Mutating a minibinder against a DUF4262 protein

The target was a DUF4262 domain-containing protein from Methylobacteriaceae, possibly one domain of a longer chain.

Target sequence: MADRLRREHDNAQRPIGIRSFENEDGRWAHTVGLIDHGMPELMVTGLDRDTGVAVLRKATQDIIDRSGAVDGDVSDRIADRSVMFRALPLERAGRYAMEAANRAPSQFHALQVVWPDGEGHFPWMPGCDPDVARAQAVIADLDPPSAGYAPRPF

Starting binder: MEFVELHLPDGSLYMFPKSEGMSSDEFEVIRNILTEREDLRDFEDLLRFVERLEREEENEFGVSRDVAEKLVDFLEDNREEFDVFFDKYRR

All structures and binding effects described here came from computation, and none was measured.

The first candidate was p.Phe3Tyr, in the binder's first strand, where the phenylalanine packed against target Ile16 and Gln61. In terms of predicted binding, it was a step backward from the parent, the best design so far. The tyrosine kept those contacts and reached target Ile64, but binder Asp73 lost its salt bridges to target Arg4 and Arg7. A polar hydroxyl may have been unwelcome between the isoleucines. The starting design remained the parent.

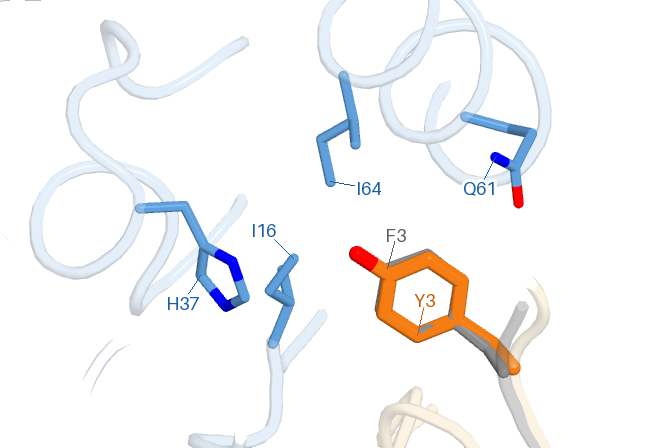
The p.Phe3Tyr site, with the old side chain in gray, the new one in orange, and target Ile16, His37, Gln61 and Ile64 in blue. Each close-up shows one of several predicted models, with close polar atoms joined by dashes; a bond that most other predictions lack is treated as absent in the text.

Next came p.Val4Asn/p.Tyr14Phe. Binder Val4 had no steady contact, while Tyr14, in the second strand, lay against target Gly17 and Arg19 and hydrogen-bonded to the arginine. With both mutations, the complex was predicted to be more stable. Phenylalanine kept the packing without the hydrogen bond, Asn4 stayed clear of the target, and binder Met15 gained contact with target Ile16. The hydroxyl therefore seemed dispensable, although neither mutation could be credited alone. Both were carried forward.

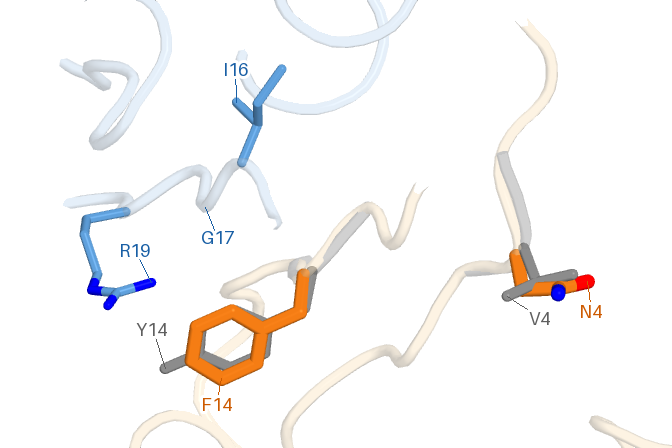
The p.Val4Asn/p.Tyr14Phe candidate, shown with target Ile16, Gly17 and Arg19.

The mutation p.Leu13Ile changed a second-strand residue that formed a backbone hydrogen bond with target Ile18 and packed against Ile18, Val53 and Arg57. Predicted affinity fell. Isoleucine preserved the backbone bond but lost the packing on target Ile18, and binder Met1 came away from target His37. Branching closer to the backbone may have fitted this greasy patch less well. The parent was kept.

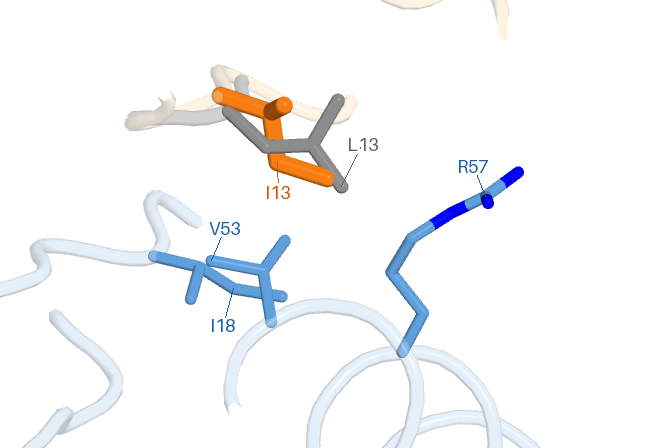
The p.Leu13Ile site beside target Ile18, Val53 and Arg57.

In the loop after that strand, p.Glu20Gln replaced a glutamate with no lasting target contact. The resulting binder was predicted to be tighter than the parent. The glutamine rested against target Gln13 and hydrogen-bonded to its backbone, and the backbone of binder Ser19 also bonded to Gln13. An amide can donate a hydrogen bond where a charged carboxylate cannot, which plausibly helped anchor the loop. This became the parent.

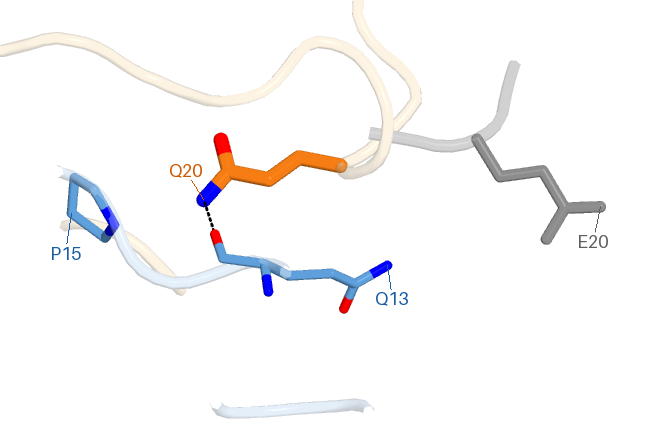
The p.Glu20Gln site near target Gln13 and Pro15, with the old binder laid onto the new pose.

The pair p.Ser12Pro/p.Leu13Glu altered binder Ser12, which only grazed target Ile18 and Arg19, and Leu13, which sat against target Ile18, Val53 and Arg57. It was predicted to bind far worse than the parent, and no reliable bound arrangement emerged. Proline can disrupt a strand, and glutamate would put a charge on a largely nonpolar patch, so either could have been responsible. Neither was retained.

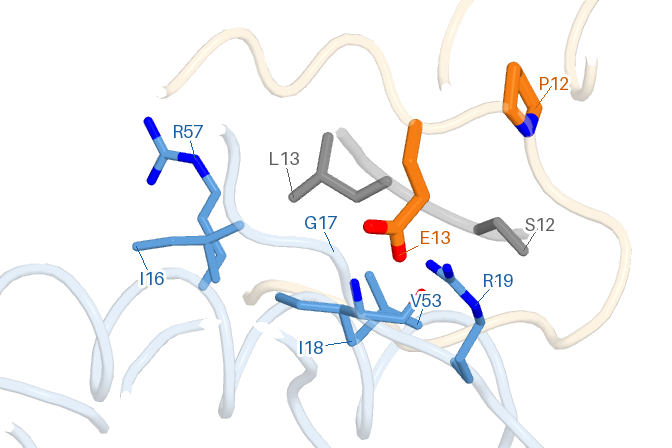
The p.Ser12Pro/p.Leu13Glu candidate laid onto the earlier pose, with target Ile16 through Arg19, Val53 and Arg57.

Then p.Leu13Ile/p.Tyr89Phe revisited the same leucine and changed a tyrosine in the binder's third helix that had no steady contact. For predicted binding, this was neither a gain nor a loss. Ile13 kept its backbone bond but packed only on target Val53, and Phe89 remained off the interface. The contacts did not explain why isoleucine was tolerated this time. The parent stood.

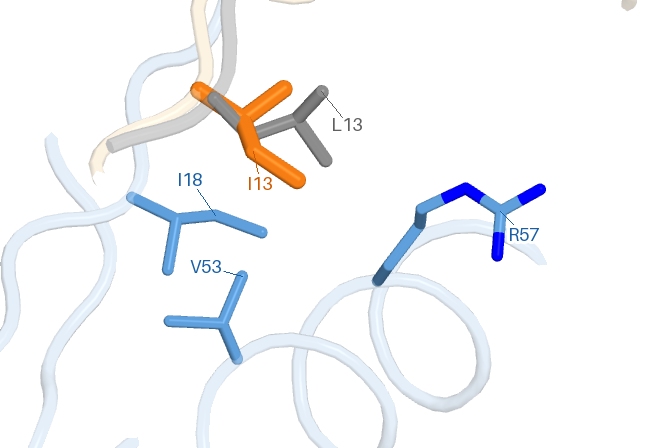
The p.Leu13Ile mutation of this pair, with target Ile18, Val53 and Arg57.

In p.Phe14His/p.Glu81Asp, the binder's phenylalanine had been resting on target Arg19, and its third-helix glutamate on target Pro15. The modelled complex was about as stable as before. Histidine only brushed target Ile16, Gly17 and Arg19, aspartate still reached Pro15, and binder Met15 lost touch with target Thr60. Close packing at position 14 appeared to be optional. The parent did not change.

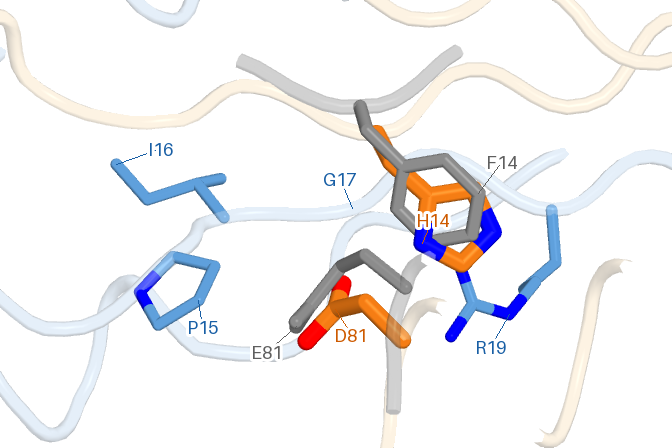
The p.Phe14His/p.Glu81Asp sites with target Pro15, Ile16, Gly17 and Arg19.

The candidate p.Phe14Thr/p.Asp83Glu also replaced the ring lying on target Arg19, along with a third-helix aspartate that had no regular contact. Predicted affinity improved. Threonine merely skimmed the target around Pro15 to Arg19, Glu83 made no steady contact, and binder Met1 gained packing on target Ile64. Threonine generally suits strands, but these contacts offered no clear cause for the gain. Both mutations entered the parent.

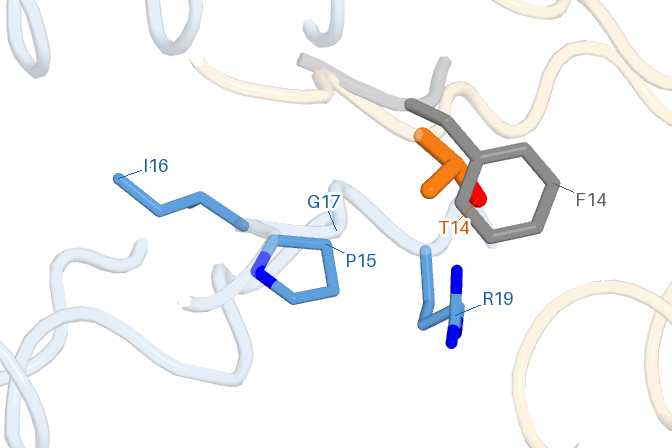
The p.Phe14Thr site facing target Pro15, Ile16, Gly17 and Arg19.

With p.Met1Tyr/p.Gln20Ile, two binder loop residues changed. Met1 had packed on target His37 and Ile64 and bonded through its backbone to Gln61, while Gln20 had bonded to the backbone of target Gln13. The result was a much looser binder in the prediction. Tyr1 kept only the backbone bond. Ile20 still touched target Gln13, but the hydrogen bonds from positions 19 and 20 were gone. Lost packing at one site and lost polar anchoring at the other probably contributed, and the pair was dropped.

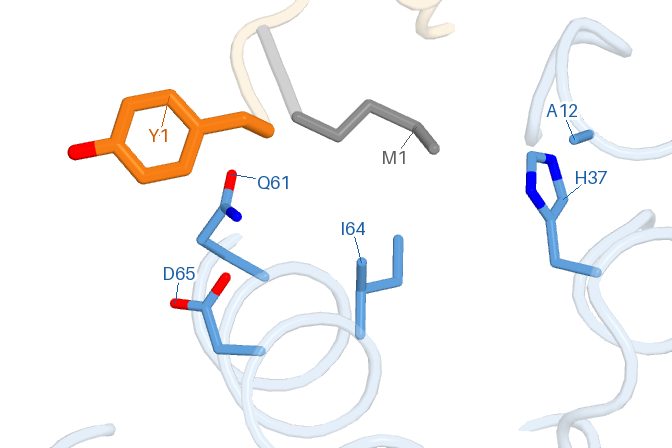
The p.Met1Tyr site among target Ala12, His37, Gln61, Ile64 and Asp65.

Another candidate, p.Leu13Val, shortened the binder side chain that spanned target Ile18, Val53 and Arg57. It was expected to bind worse than the parent. Valine held the backbone bond but packed only against target Val53, and binder Met15 lost contact with Arg57. Like isoleucine, it seemed to cover less of the patch, although that had not always carried a penalty. Leucine stayed.

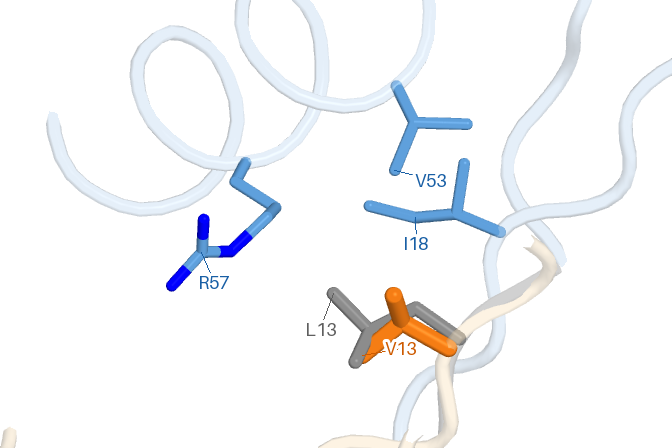
The p.Leu13Val site with target Ile18, Val53 and Arg57.

The pair p.Phe16Leu/p.Glu81Pro changed two binder residues that packed on target Pro15. In this parent, Glu81 also formed salt bridges with target Arg19 and Arg103. In predicted binding, the pair was a large step backward. Leu16 hardly reached Pro15, and Pro81 touched it but could form no salt bridges. Binder Met1 also lost target Ile64, and Ser19 lost its bond to target Gln13. Thinner packing, the missing charge and a proline within a helix were all plausible causes. The parent was unchanged.

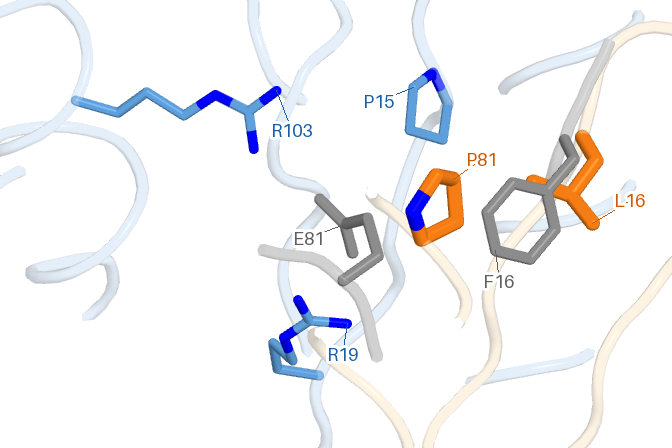
The p.Phe16Leu/p.Glu81Pro sites with target Pro15, Arg19 and Arg103.

In the binder's third helix, p.Val72Ile enlarged a residue with no steady target contact. The complex was predicted to be about as stable as before. Isoleucine also stayed off the interface, as might be expected for a conservative swap there, and it was not adopted.

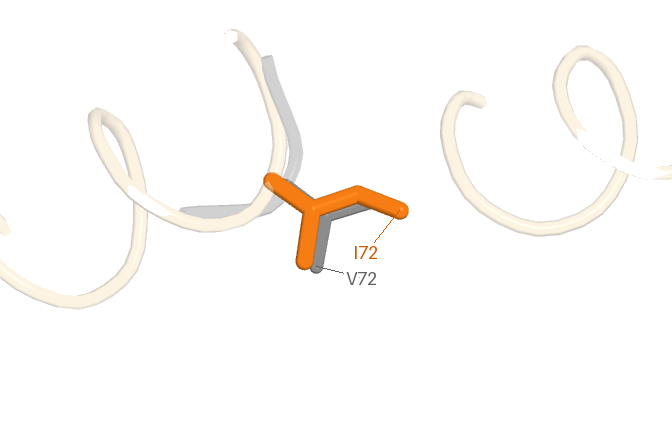
The p.Val72Ile site, with no target residue near enough to be drawn.

Next was p.Asp10Gly/p.Ser12Gly. The backbone of binder Asp10, in the loop between the strands, bonded to target Arg49, and Ser12 now bonded to the backbone of target Ser20. Predicted affinity dropped sharply, and the binder could not be placed with confidence. The glycines may have made the turn and strand too flexible, besides removing the serine hydroxyl. Both were discarded.

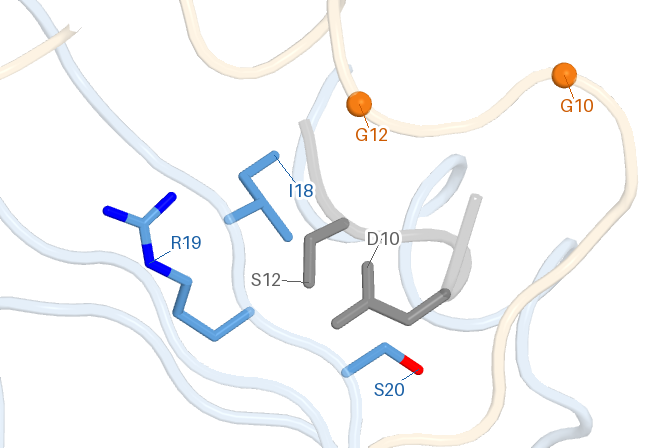
The p.Asp10Gly/p.Ser12Gly candidate laid onto the earlier pose, beside target Ile18, Arg19 and Ser20.

The mutation p.Pro17Met replaced a second-strand proline that nestled against target Gln13 and Arg14. It gave a far looser predicted binder, with no dependable pose. Proline's compact ring may both fit this spot and restrain the backbone in a way that a long, flexible methionine could not. Proline was retained.

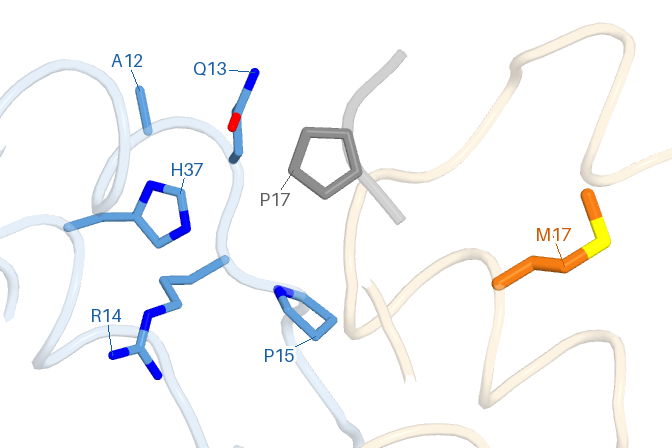
The p.Pro17Met variant laid onto the earlier pose, with target Ala12, Gln13, Arg14, Pro15 and His37.

The candidate p.Thr14Phe/p.Tyr89Leu changed the threonine that skimmed the target near Arg19 and the third-helix tyrosine that lacked a steady contact. It was predicted to bind better than the parent. Phe14 packed on target Arg19 again, the backbone of binder Leu13 bonded to that arginine, and binder Lys88 packed against it, while Leu89 stayed off the interface. Closer contact around Arg19 may have helped, but pairs that removed and restored Phe14 had both brought predicted gains, so the ring alone could not be credited. This became the parent.

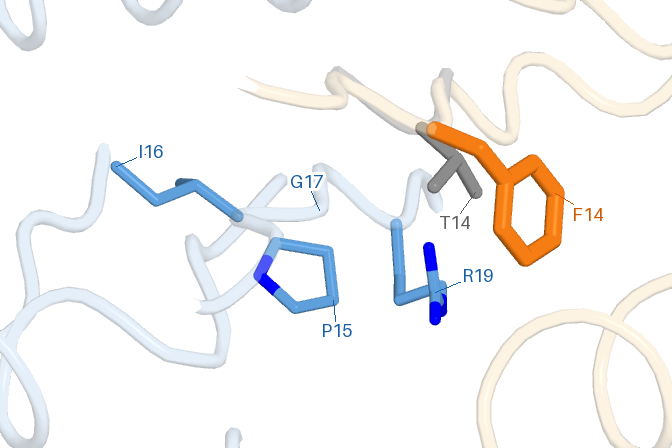
The p.Thr14Phe site with target Pro15, Ile16, Gly17 and Arg19.

In p.Phe3Asn/p.Gly11Ala, binder Phe3 had been packed against target Ile16 and Ile64, and Gly11, in the second strand, lay just within reach of target Ile18, Ser20, Arg49 and Val53. For predicted binding, this was a major setback, and no convincing complex was found. Asparagine would remove a hydrophobic anchor, while alanine might crowd the target or strain the nearby turn. The parent was kept.

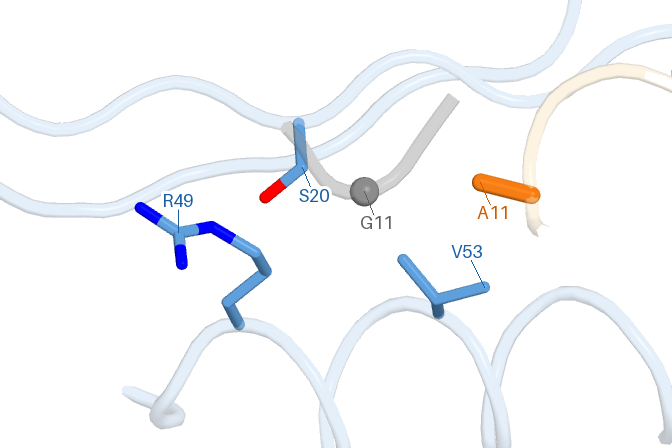
The p.Gly11Ala mutation laid onto the earlier pose, near target Ser20, Arg49 and Val53.

The pair p.Leu13Asp/p.Pro17Asn replaced the binder's leucine on target Ile18, Val53 and Arg57 and its proline on target Gln13 and Arg14. The complex was predicted to be much less stable, and its arrangement was uncertain. Two nonpolar contacts had been traded for polar side chains, a likely cost at both sites, though their shares could not be separated. Neither mutation was kept.

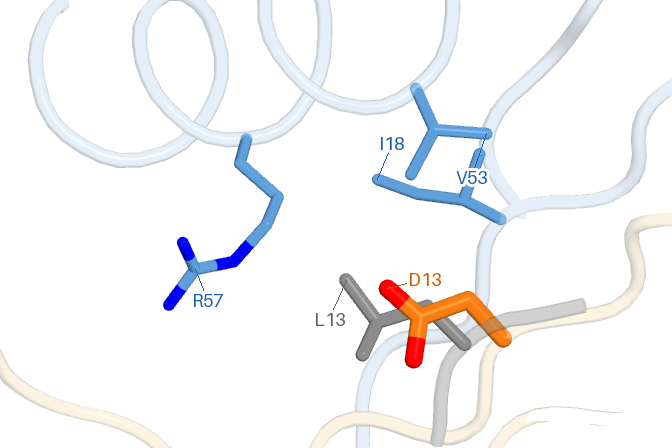
The p.Leu13Asp site with target Ile18, Val53 and Arg57.

The best design was therefore the one that emerged from p.Thr14Phe/p.Tyr89Leu. It differed from the start by p.Val4Asn/p.Tyr14Phe/p.Glu20Gln/p.Asp83Glu/p.Tyr89Leu and was predicted to bind far better, with a confidently modelled interface.

Final binder: MEFNELHLPDGSLFMFPKSQGMSSDEFEVIRNILTEREDLRDFEDLLRFVERLEREEENEFGVSRDVAEKLVDFLEDNREEFEVFFDKLRR

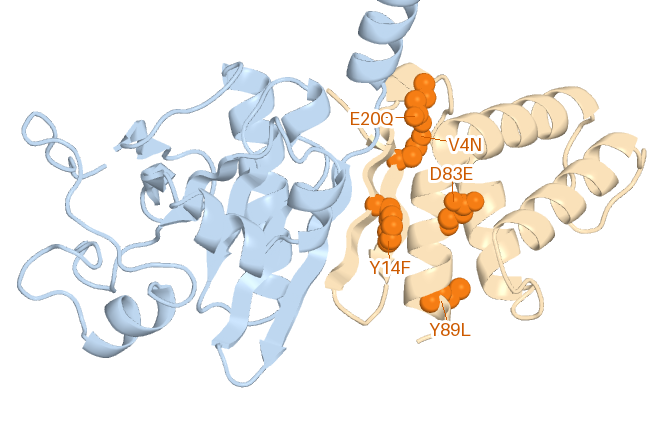
The whole final complex, with the target in pale blue, the binder in pale orange, and side chains that differ from the start as orange spheres.

For this target, the predictions favored a binder strand paired backbone to backbone with the target's, binder Leu13 with target Ile18 and binder Met15 with target Ile16. Around that pairing they favored nonpolar packing: Leu13 across target Ile18, Val53 and Arg57, Phe3 on target Ile16 and Ile64, Met1 on target His37 and Ile64, Phe16 on target Pro15, and Pro17 against target Gln13 and Arg14. Among polar residues, binder Gln20, bonding to target Gln13, was the one gain traceable to a single mutation. The favored design also placed binder Glu5 against target Arg57 and Glu81 against target Arg19 and Arg103. Position 14 accepted varied side chains.

The predictions argued against replacing binder Pro17 or making Phe3 more polar, and found no advantage in isoleucine or valine at position 13. With less certainty, because these came in pairs, they also disfavored an acid at position 13, proline at 12 or 81, glycines at 10 and 12, alanine at 11, leucine at 16, tyrosine at 1, and a side chain unable to hydrogen-bond at 20.